The target was a DUF6930 domain-containing protein from the Parcubacteria group, possibly a single domain of a longer chain. Its site consisted mostly of loops, bordered by helix and strand residues.

Target sequence: MTLLKQDNVCPLSVEVDIAPAFGFGLITDKKGQRPGVPYLLLAAENQTGFVVGQHLAYYEEMYHHLSDIMERILLESPMHLPHQFLIKQEITRRNLQPLARSLNIKIKKTSRLTAIAEARRALSRFTSRTVS

Starting binder, a 92-residue helical minibinder: MSAEERVREAEDELESLLAEAESAPDEELEPLARRVFDAFRRFIILLRRSGDPDVRPYRKGDGPPEIYYQGPIFELVDEVRRARRRRERRRR

Predicted starting complex, target first:
């Protein structure tokens, strides 16, 4: 069986971005120690816009566990391992680096994440429809 | 091979995999889902390269919410079928 990347249509790239998710309210620890603003990780395949995965967490938890979170997302995906991650922020690149090195995935910093932008617009419309 | 022939070939492959998926036993679903995703991605890339202004990736504005892309691969397959039907209606 011939893999799609062998026909050289286009290298597989996954866009990864983390931003505040104000529409989800505050995250409270079960112990109730400190509420925080939720952050939403989105991972999307660059060419199709397919959302590979998502994760909601506090800022510090998100970045501390970023490589583990992304590894889980990739393992649960129908997708082959990507050739590269596309990211916007240095903190994202830094915290993805352990996974990227382990799996031989390149990281490319870019100013524009087209699939992420489309996913966010769809999410925004969904939350707007449910508000009066 | 022309761009249109490549698109048609990719569409035929995707249709064949979709037909296979309708009857596949559970243990075959994961490798089949990977094959469906690969075929879907190839089809979308080739459609975009063809320059057809009526053909767009699975996105808002053509109906499918991006949430379908987070779900099972076979929901993604259904969105491809809807996009194709919309394209065909516009050409008539």
């Amino acid at each position: 069986m011939t893999l799609l990347k062998q026909d050289n249509v286009c290298p597989l790239s996954v866009e990864v971005d983390i931003a505040p998710a104000f529409g989800f309210g505050l995250i409270t620890d079960k112990k109730g120690q400190r509420p925080g603003v939720p952050y939403l990780l989105l991972a999307a395949e660059n060419q199709t816009g397919f959302v590979v995965g998502q994760h909601l967490a506090y800022y510090e938890e998100m970045y501390h566990h970023l490589s583990d979170i992304m590894e889980r997302i990739l393992l649960e995906s129908p997708m082959h391992l990507p050739h590269q991650f596309l990211i916007k922020q240095e903190i994202t690149r830094r915290n993805l680096q352990p996974l990227a090195r382990s799996l031989n995935i390149k990281i490319k910093k870019t100013s524009r994440l087209t699939a992420i932008a489309e996913a966010r617009r769809a999410l925004s419309r969904f939350t707007s429809r449910t508000v009066s | 091979m022309s761009a249109e022939e490549r698109v048609r070939e990719a569409e035929d492959e995707l249709e064949s995999l979709l037909a296979e998926a309708e009857s596949a036993p559970d243990e075959e679903l994961e490798p089949l889902a990977r094959r469906v995703f690969d075929a879907f991605r190839r089809f979308i890339i080739l459609l975009r390269r063809s320059g057809d202004p009526d053909v767009r990736p699975y996105r808002k504005g053509d109906g499918p919410p991006e949430i379908y892309y987070q779900g099972p691969i076979f929901e993604l397959v259904d969105e491809v079928r809807r996009a194709r039907r919309r394209r065909e209606r516009r050409r008539r």

The binder's second and third helices faced target residues including C10–L12, E45–V51 and P78–H80. All structures and binding outcomes here were computed, and none was measured in an assay. Each variant was made from, and compared with, the best design so far, called the template. Changed residues always belong to the binder.

The first variant, R35->Q/V77->M, replaced residues in helices 2 and 3 that had no steady contact with the target. Predicted binding was much stronger, and this became the template. Q35 made no lasting contact, while M77 reached target P78. The pose shifted, bringing binder F40, Q70 and F74 against target F50 as binder R34 left P78 and binder L76 left F50. The longer, flexible methionine plausibly improved hydrophobic packing, although neither change was tested alone.

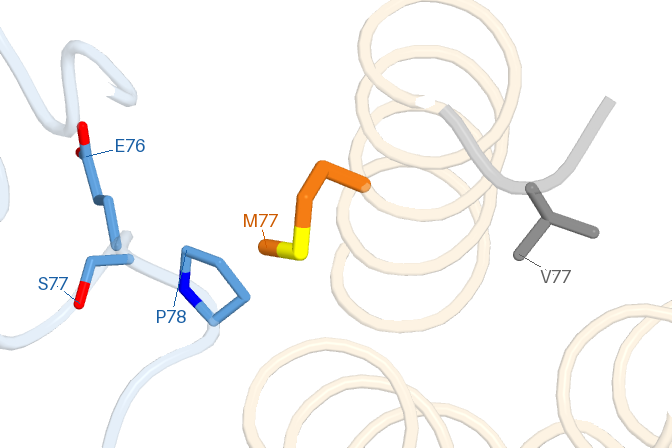
V77->M near target E76, S77 and P78, with the old binder laid onto the new pose (old side chain gray, new orange, target residues blue). Each close-up shows one of several predicted models, with close polar atoms joined by dashes; only those that persist from model to model count as bonds in the text.

R41->K/R49->Q altered helix 2. R41 had hydrogen-bonded to the backbone of target C10 and P11, formed a salt bridge with E45 and lain against L12 and T48; R49 only grazed C10. The variant scored far below the template and could not be placed reliably on the target. Lysine keeps the charge but lacks arginine's branched set of hydrogen-bond donors, a likely cost, though the change at 49 may have contributed.

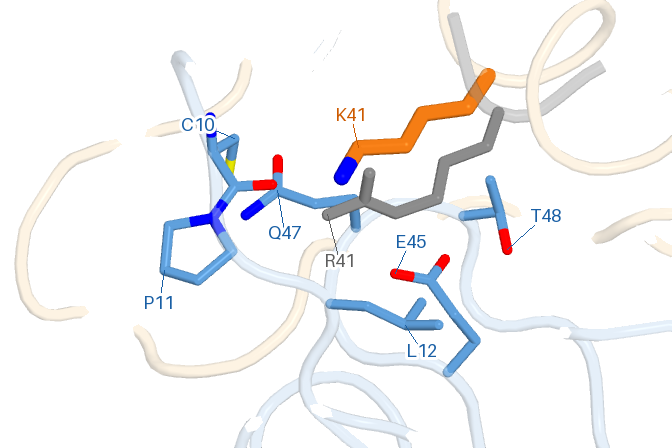
R41->K laid onto the earlier pose, with target C10, P11, L12, E45, Q47 and T48.

F40->N replaced a helix 2 ring that rested on target T48 and F50. Computed binding fell sharply, and the binding mode became uncertain. A small polar amide probably could not cover the surface that phenylalanine had buried.

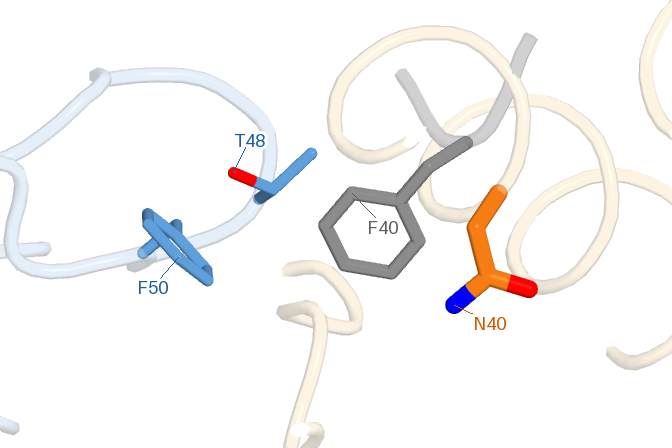
F40->N laid onto the earlier pose, with target T48 and F50.

In R34->H/R82->A, the first arginine had leaned on target H80 from helix 2, while the second, in helix 3, had no regular partner. The variant ranked better and became the template. H34 retained the H80 contact, lay against target P78 and hydrogen-bonded to its backbone; A82 stayed clear of the target. The compact polar ring appeared to suit this loop, but its share of the gain was not isolated.

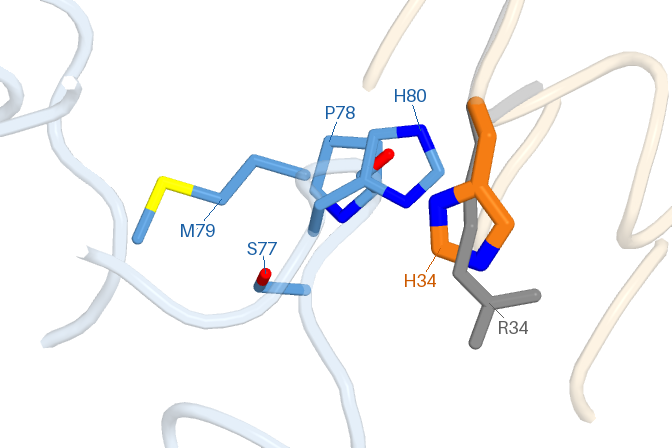
R34->H beside target S77, P78, M79 and H80.

A33->V enlarged a helix 2 residue that just brushed target P78. The modelled interaction got much weaker, with no dependable placement. Valine's branched side chain may have crowded this spot, and it also favors helices less than alanine does.

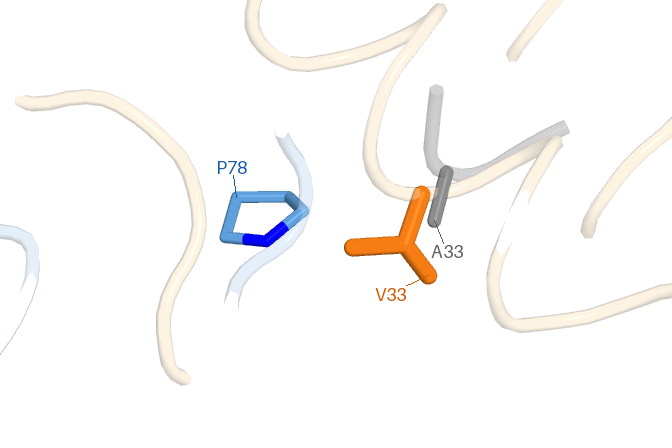
A33->V laid onto the earlier pose, with target P78.

L17->N/R49->F combined a helix 1 position outside the interface with the arginine that grazed target C10. It ranked far worse, and the complex was poorly defined. Losing leucine may have loosened the binder's fold, or phenylalanine may have fitted badly by the target loop; the two could not be separated.

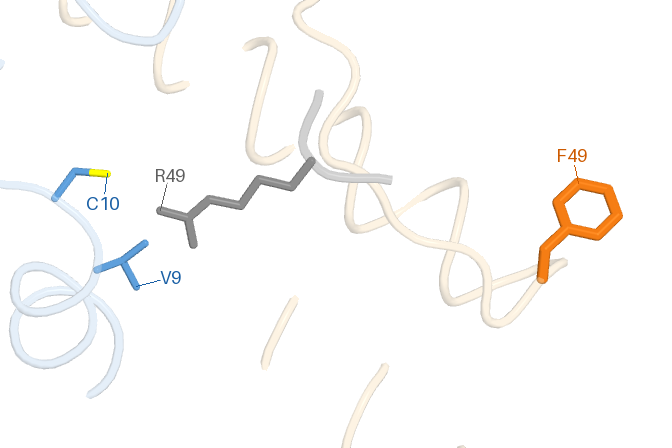
R49->F laid onto the earlier pose, with target V9 and C10.

Q70->L changed a helix 3 residue lying against target F50. Predicted binding was weaker. Leucine still touched F50, so the contacts did not explain the decline, although an amide may be better suited to the nearby target backbone.

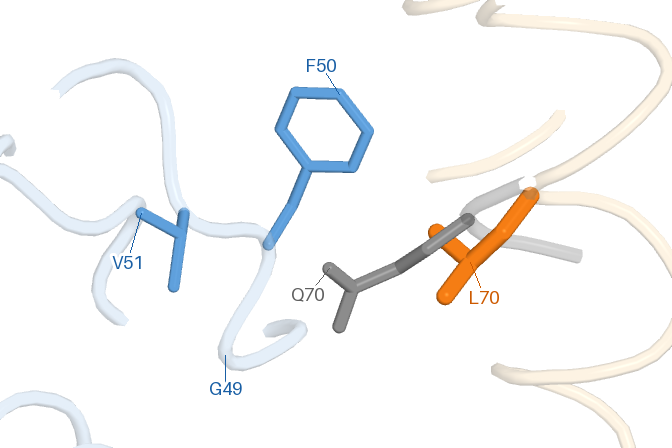
Q70->L beside target G49, F50 and V51.

H34->I removed the ring that met target P78 and H80 and hydrogen-bonded to the P78 backbone. Computed binding went down steeply, leaving no trustworthy pose. Both histidine and the earlier arginine can donate side-chain hydrogen bonds, whereas isoleucine cannot, suggesting that this position preferred polar groups.

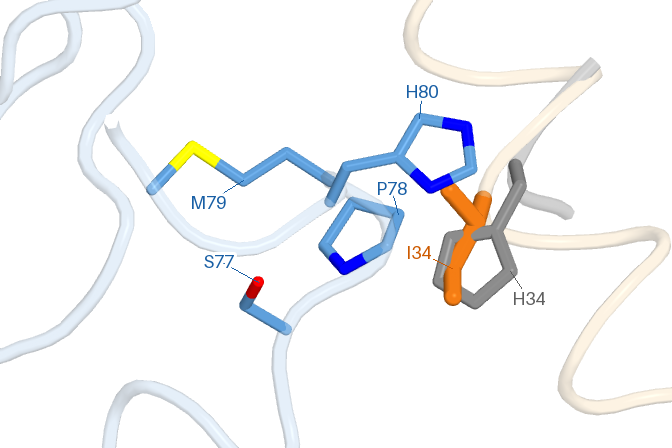
H34->I laid onto the earlier pose, with target S77, P78, M79 and H80.

A39->L/I45->T fell in helix 2, where A39 had no stable target contact and I45 rested on target Q47. This pair scored far below the template. T45 hydrogen-bonded to Q47, L39 found no partner, and the pose shifted, with binder F74 reaching target V51. The new bond may not have repaid the lost nonpolar packing, or the larger leucine may have disturbed the binder's helices.

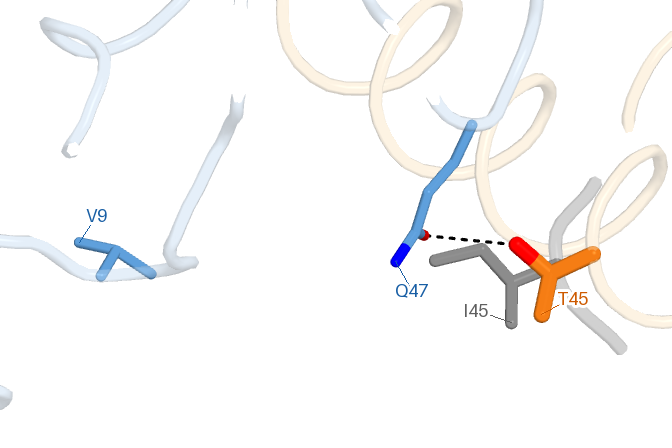
I45->T beside target V9 and Q47.

E66->N changed a helix 3 glutamate in marginal contact with target T48. The modelled interaction got stronger, and the variant was adopted as the template. N66 hydrogen-bonded to target E118 and the T48 backbone, and binder Q70 gained a bond to the target V51 backbone. A neutral amide can donate hydrogen bonds where the carboxylate was probably repelled by E118.

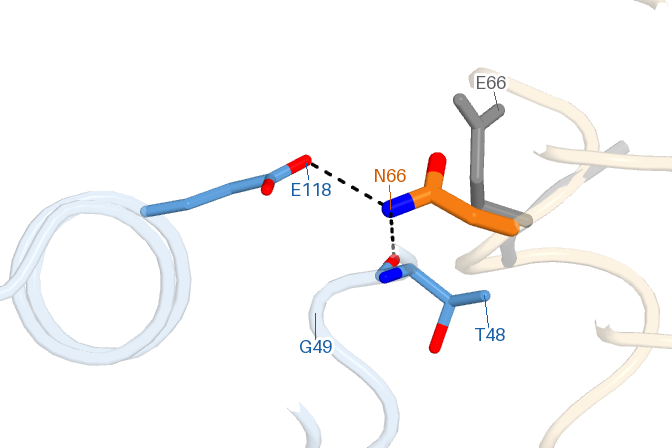
E66->N among target T48, G49 and E118.

E11->R reversed a charge in helix 1, away from the target. Predicted binding was essentially unchanged, and the template was retained. Arginine likewise made no contact, consistent with a tolerant surface position.

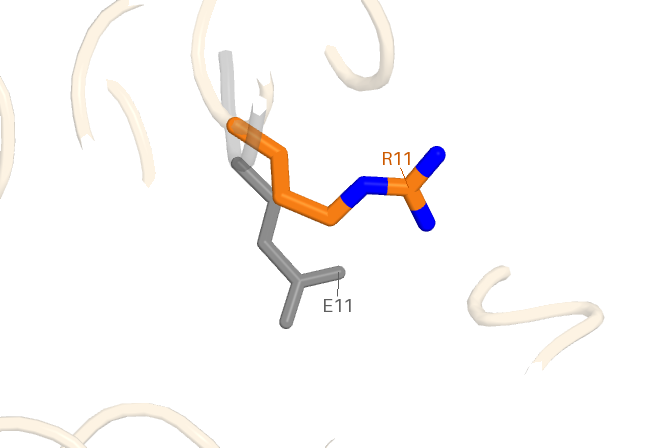
E11->R, with no target residue near enough to draw.

G63->L added a side chain to a loop glycine that had no persistent target contact. The design ranked far worse. L63 touched target A119 and A122, but the pose shifted. Binder D38 gained a hydrogen bond to target H80, while binder R48 lost its salt bridge to E118, Q70 its bond to V51 and I73 its contact with P78. The added bulk, or the loss of glycine's flexibility, probably displaced the binder from a better fit.

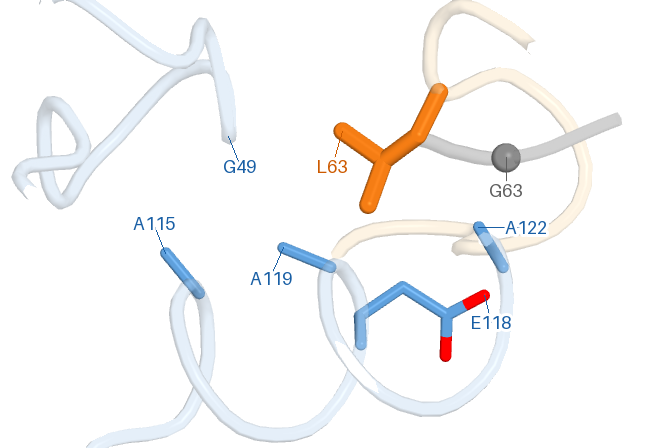
G63->L with target G49, A115, E118, A119 and A122, the old binder laid onto the new pose.

Q35->W/F40->H replaced a noncontacting glutamine and the ring covering target T48 and F50. Computed binding dropped greatly. W35 did not engage the target, and H40 kept T48 but lost F50. Binder F37 and F74 picked up target V52 and V51, respectively, while the Q70 bond to V51 and the I73 contact with P78 disappeared. Together with the asparagine result, this suggested that position 40 needed a large nonpolar group, though W35 may have shared the blame.

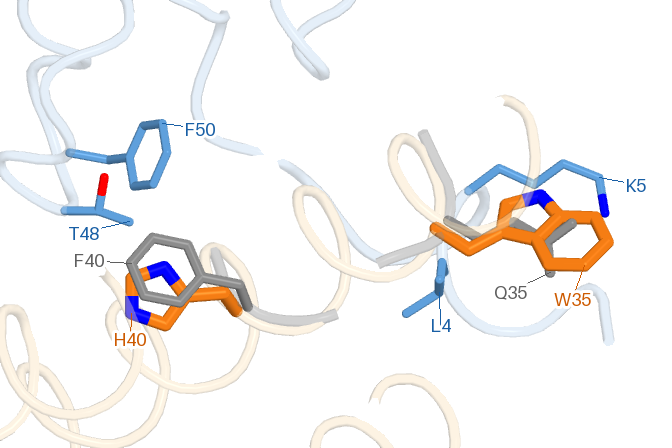
Q35->W/F40->H with target L4, K5, T48 and F50.

S23->A/D62->G involved a helix 1 residue and a loop residue, neither steadily touching the target. The variant scored level with the template and was not carried forward. The new residues also stayed off the target, and binder R81 lost its contact with target E76 at no evident net cost.

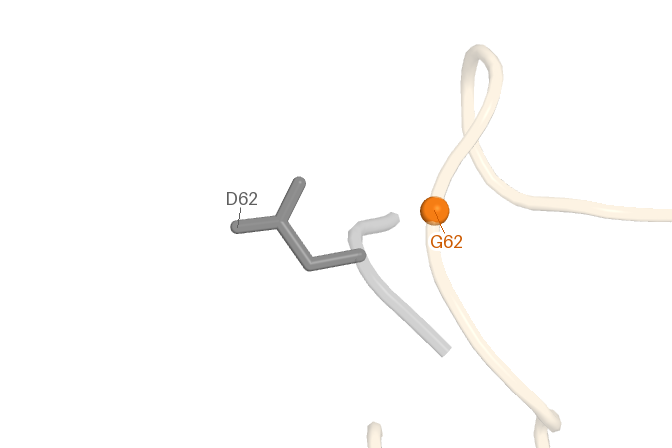
D62->G, with the old binder laid onto the new pose and no target residue within drawing range.

F37->D/R41->M changed the helix 2 ring set among target E45, F50, P78 and M79, along with the arginine bridging E45 and the C10–P11 backbone. Predicted binding was far weaker, and no reliable complex emerged. Aspartate would bring negative charge to a largely nonpolar patch beside E45, and methionine could not replace arginine's polar bonds. Either might have been enough.

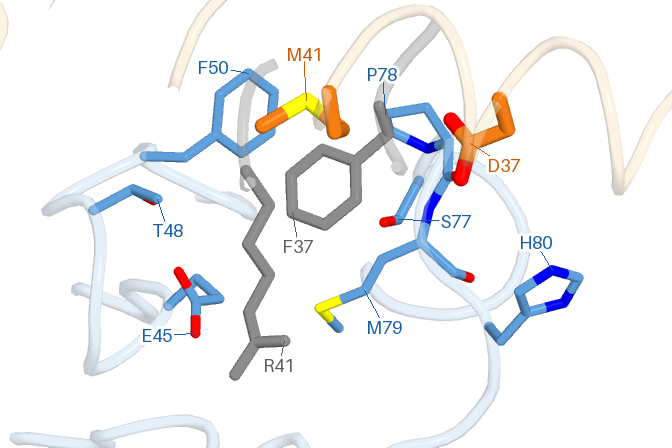
F37->D/R41->M laid onto the earlier pose, with target E45, T48, F50, S77, P78, M79 and H80.

In E30->D/N66->A, helix 2 residue E30 had lacked a steady partner, whereas N66 had bonded to target T48 and E118. The modelled interaction became much weaker. Neither new residue held a target contact, the pose moved, and binder R48, Q70 and I73 lost their links to target E118, V51 and P78, respectively. Alanine would avoid repulsion too, so asparagine's hydrogen bonds seemed to matter in themselves, although an effect of D30 was not excluded.

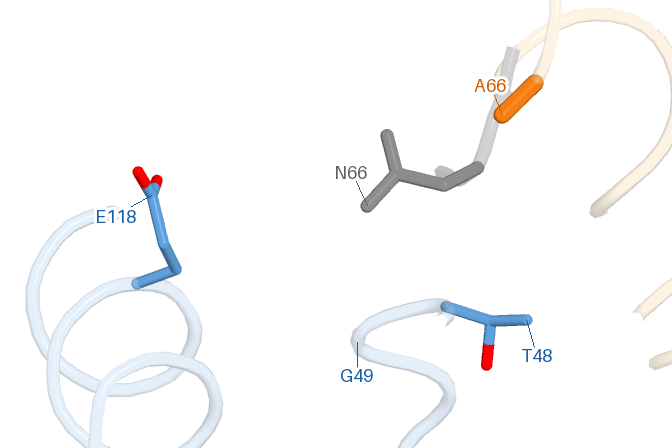
N66->A beside target T48, G49 and E118.

E22->A trimmed a helix 1 residue outside the interface. It ranked about the same, so the template stood. A22 was also out of the target's reach, which probably explained the tolerance.

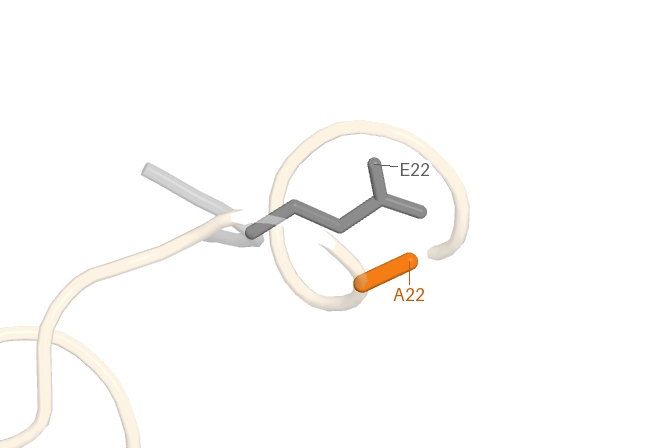
E22->A, with no target residue close enough to show.

F37->Y/R41->K made conservative changes to the ring nestled against target E45, F50, P78 and M79 and to the arginine held by C10, P11 and E45. Computed binding went far down, and the binder's placement was unresolved. Tyrosine's hydroxyl may not have fitted, but lysine at 41 had now appeared in two poorly ranked variants, making it a likely contributor.

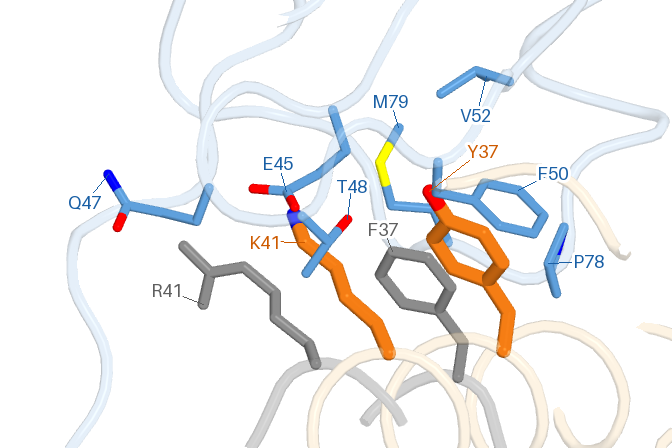
F37->Y/R41->K laid onto the earlier pose, with target E45, Q47, T48, F50, V52, P78 and M79.

The best design overall carried R34->H/R35->Q/E66->N/V77->M/R82->A. It ranked far better than the start, and its interface was predicted with confidence.

Final sequence: MSAEERVREAEDELESLLAEAESAPDEELEPLAHQVFDAFRRFIILLRRSGDPDVRPYRKGDGPPNIYYQGPIFELMDEVRAARRRRERRRR

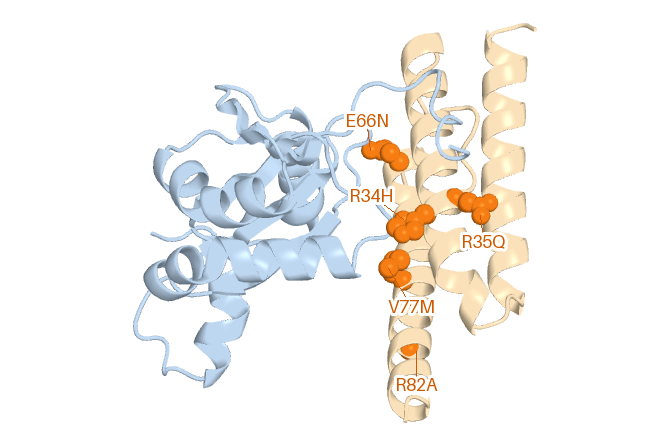
The final complex, with the target pale blue, the binder pale orange and side chains that differ from the start as orange spheres.

For this target, the predictions favored a nonpolar center over target T48, F50, P78 and M79, supplied by binder F37, F40, I44, I73, F74 and M77, with I45 against target Q47. Around it they favored hydrogen-bond donors: arginine at 41 for target E45 and the C10–P11 backbone, histidine at 34 for P78, asparagine at 66 for T48 and E118, and glutamine at 70 for the G49 and V51 backbone. Binder R48, R49, R81 and R84 lined the rim, bonding to the backbone of target Q47, N8, E76 and L75, respectively, and R48 also paired with E118.

The predictions disfavored polar residues at binder position 40, isoleucine at 34, leucine at 70, acid at 66, and added bulk at 33 or 63. Every variant replacing F37 or R41 ranked far worse, though each carried a second change. The tested changes at 11, 22, 23 and 62 made little difference to predicted binding.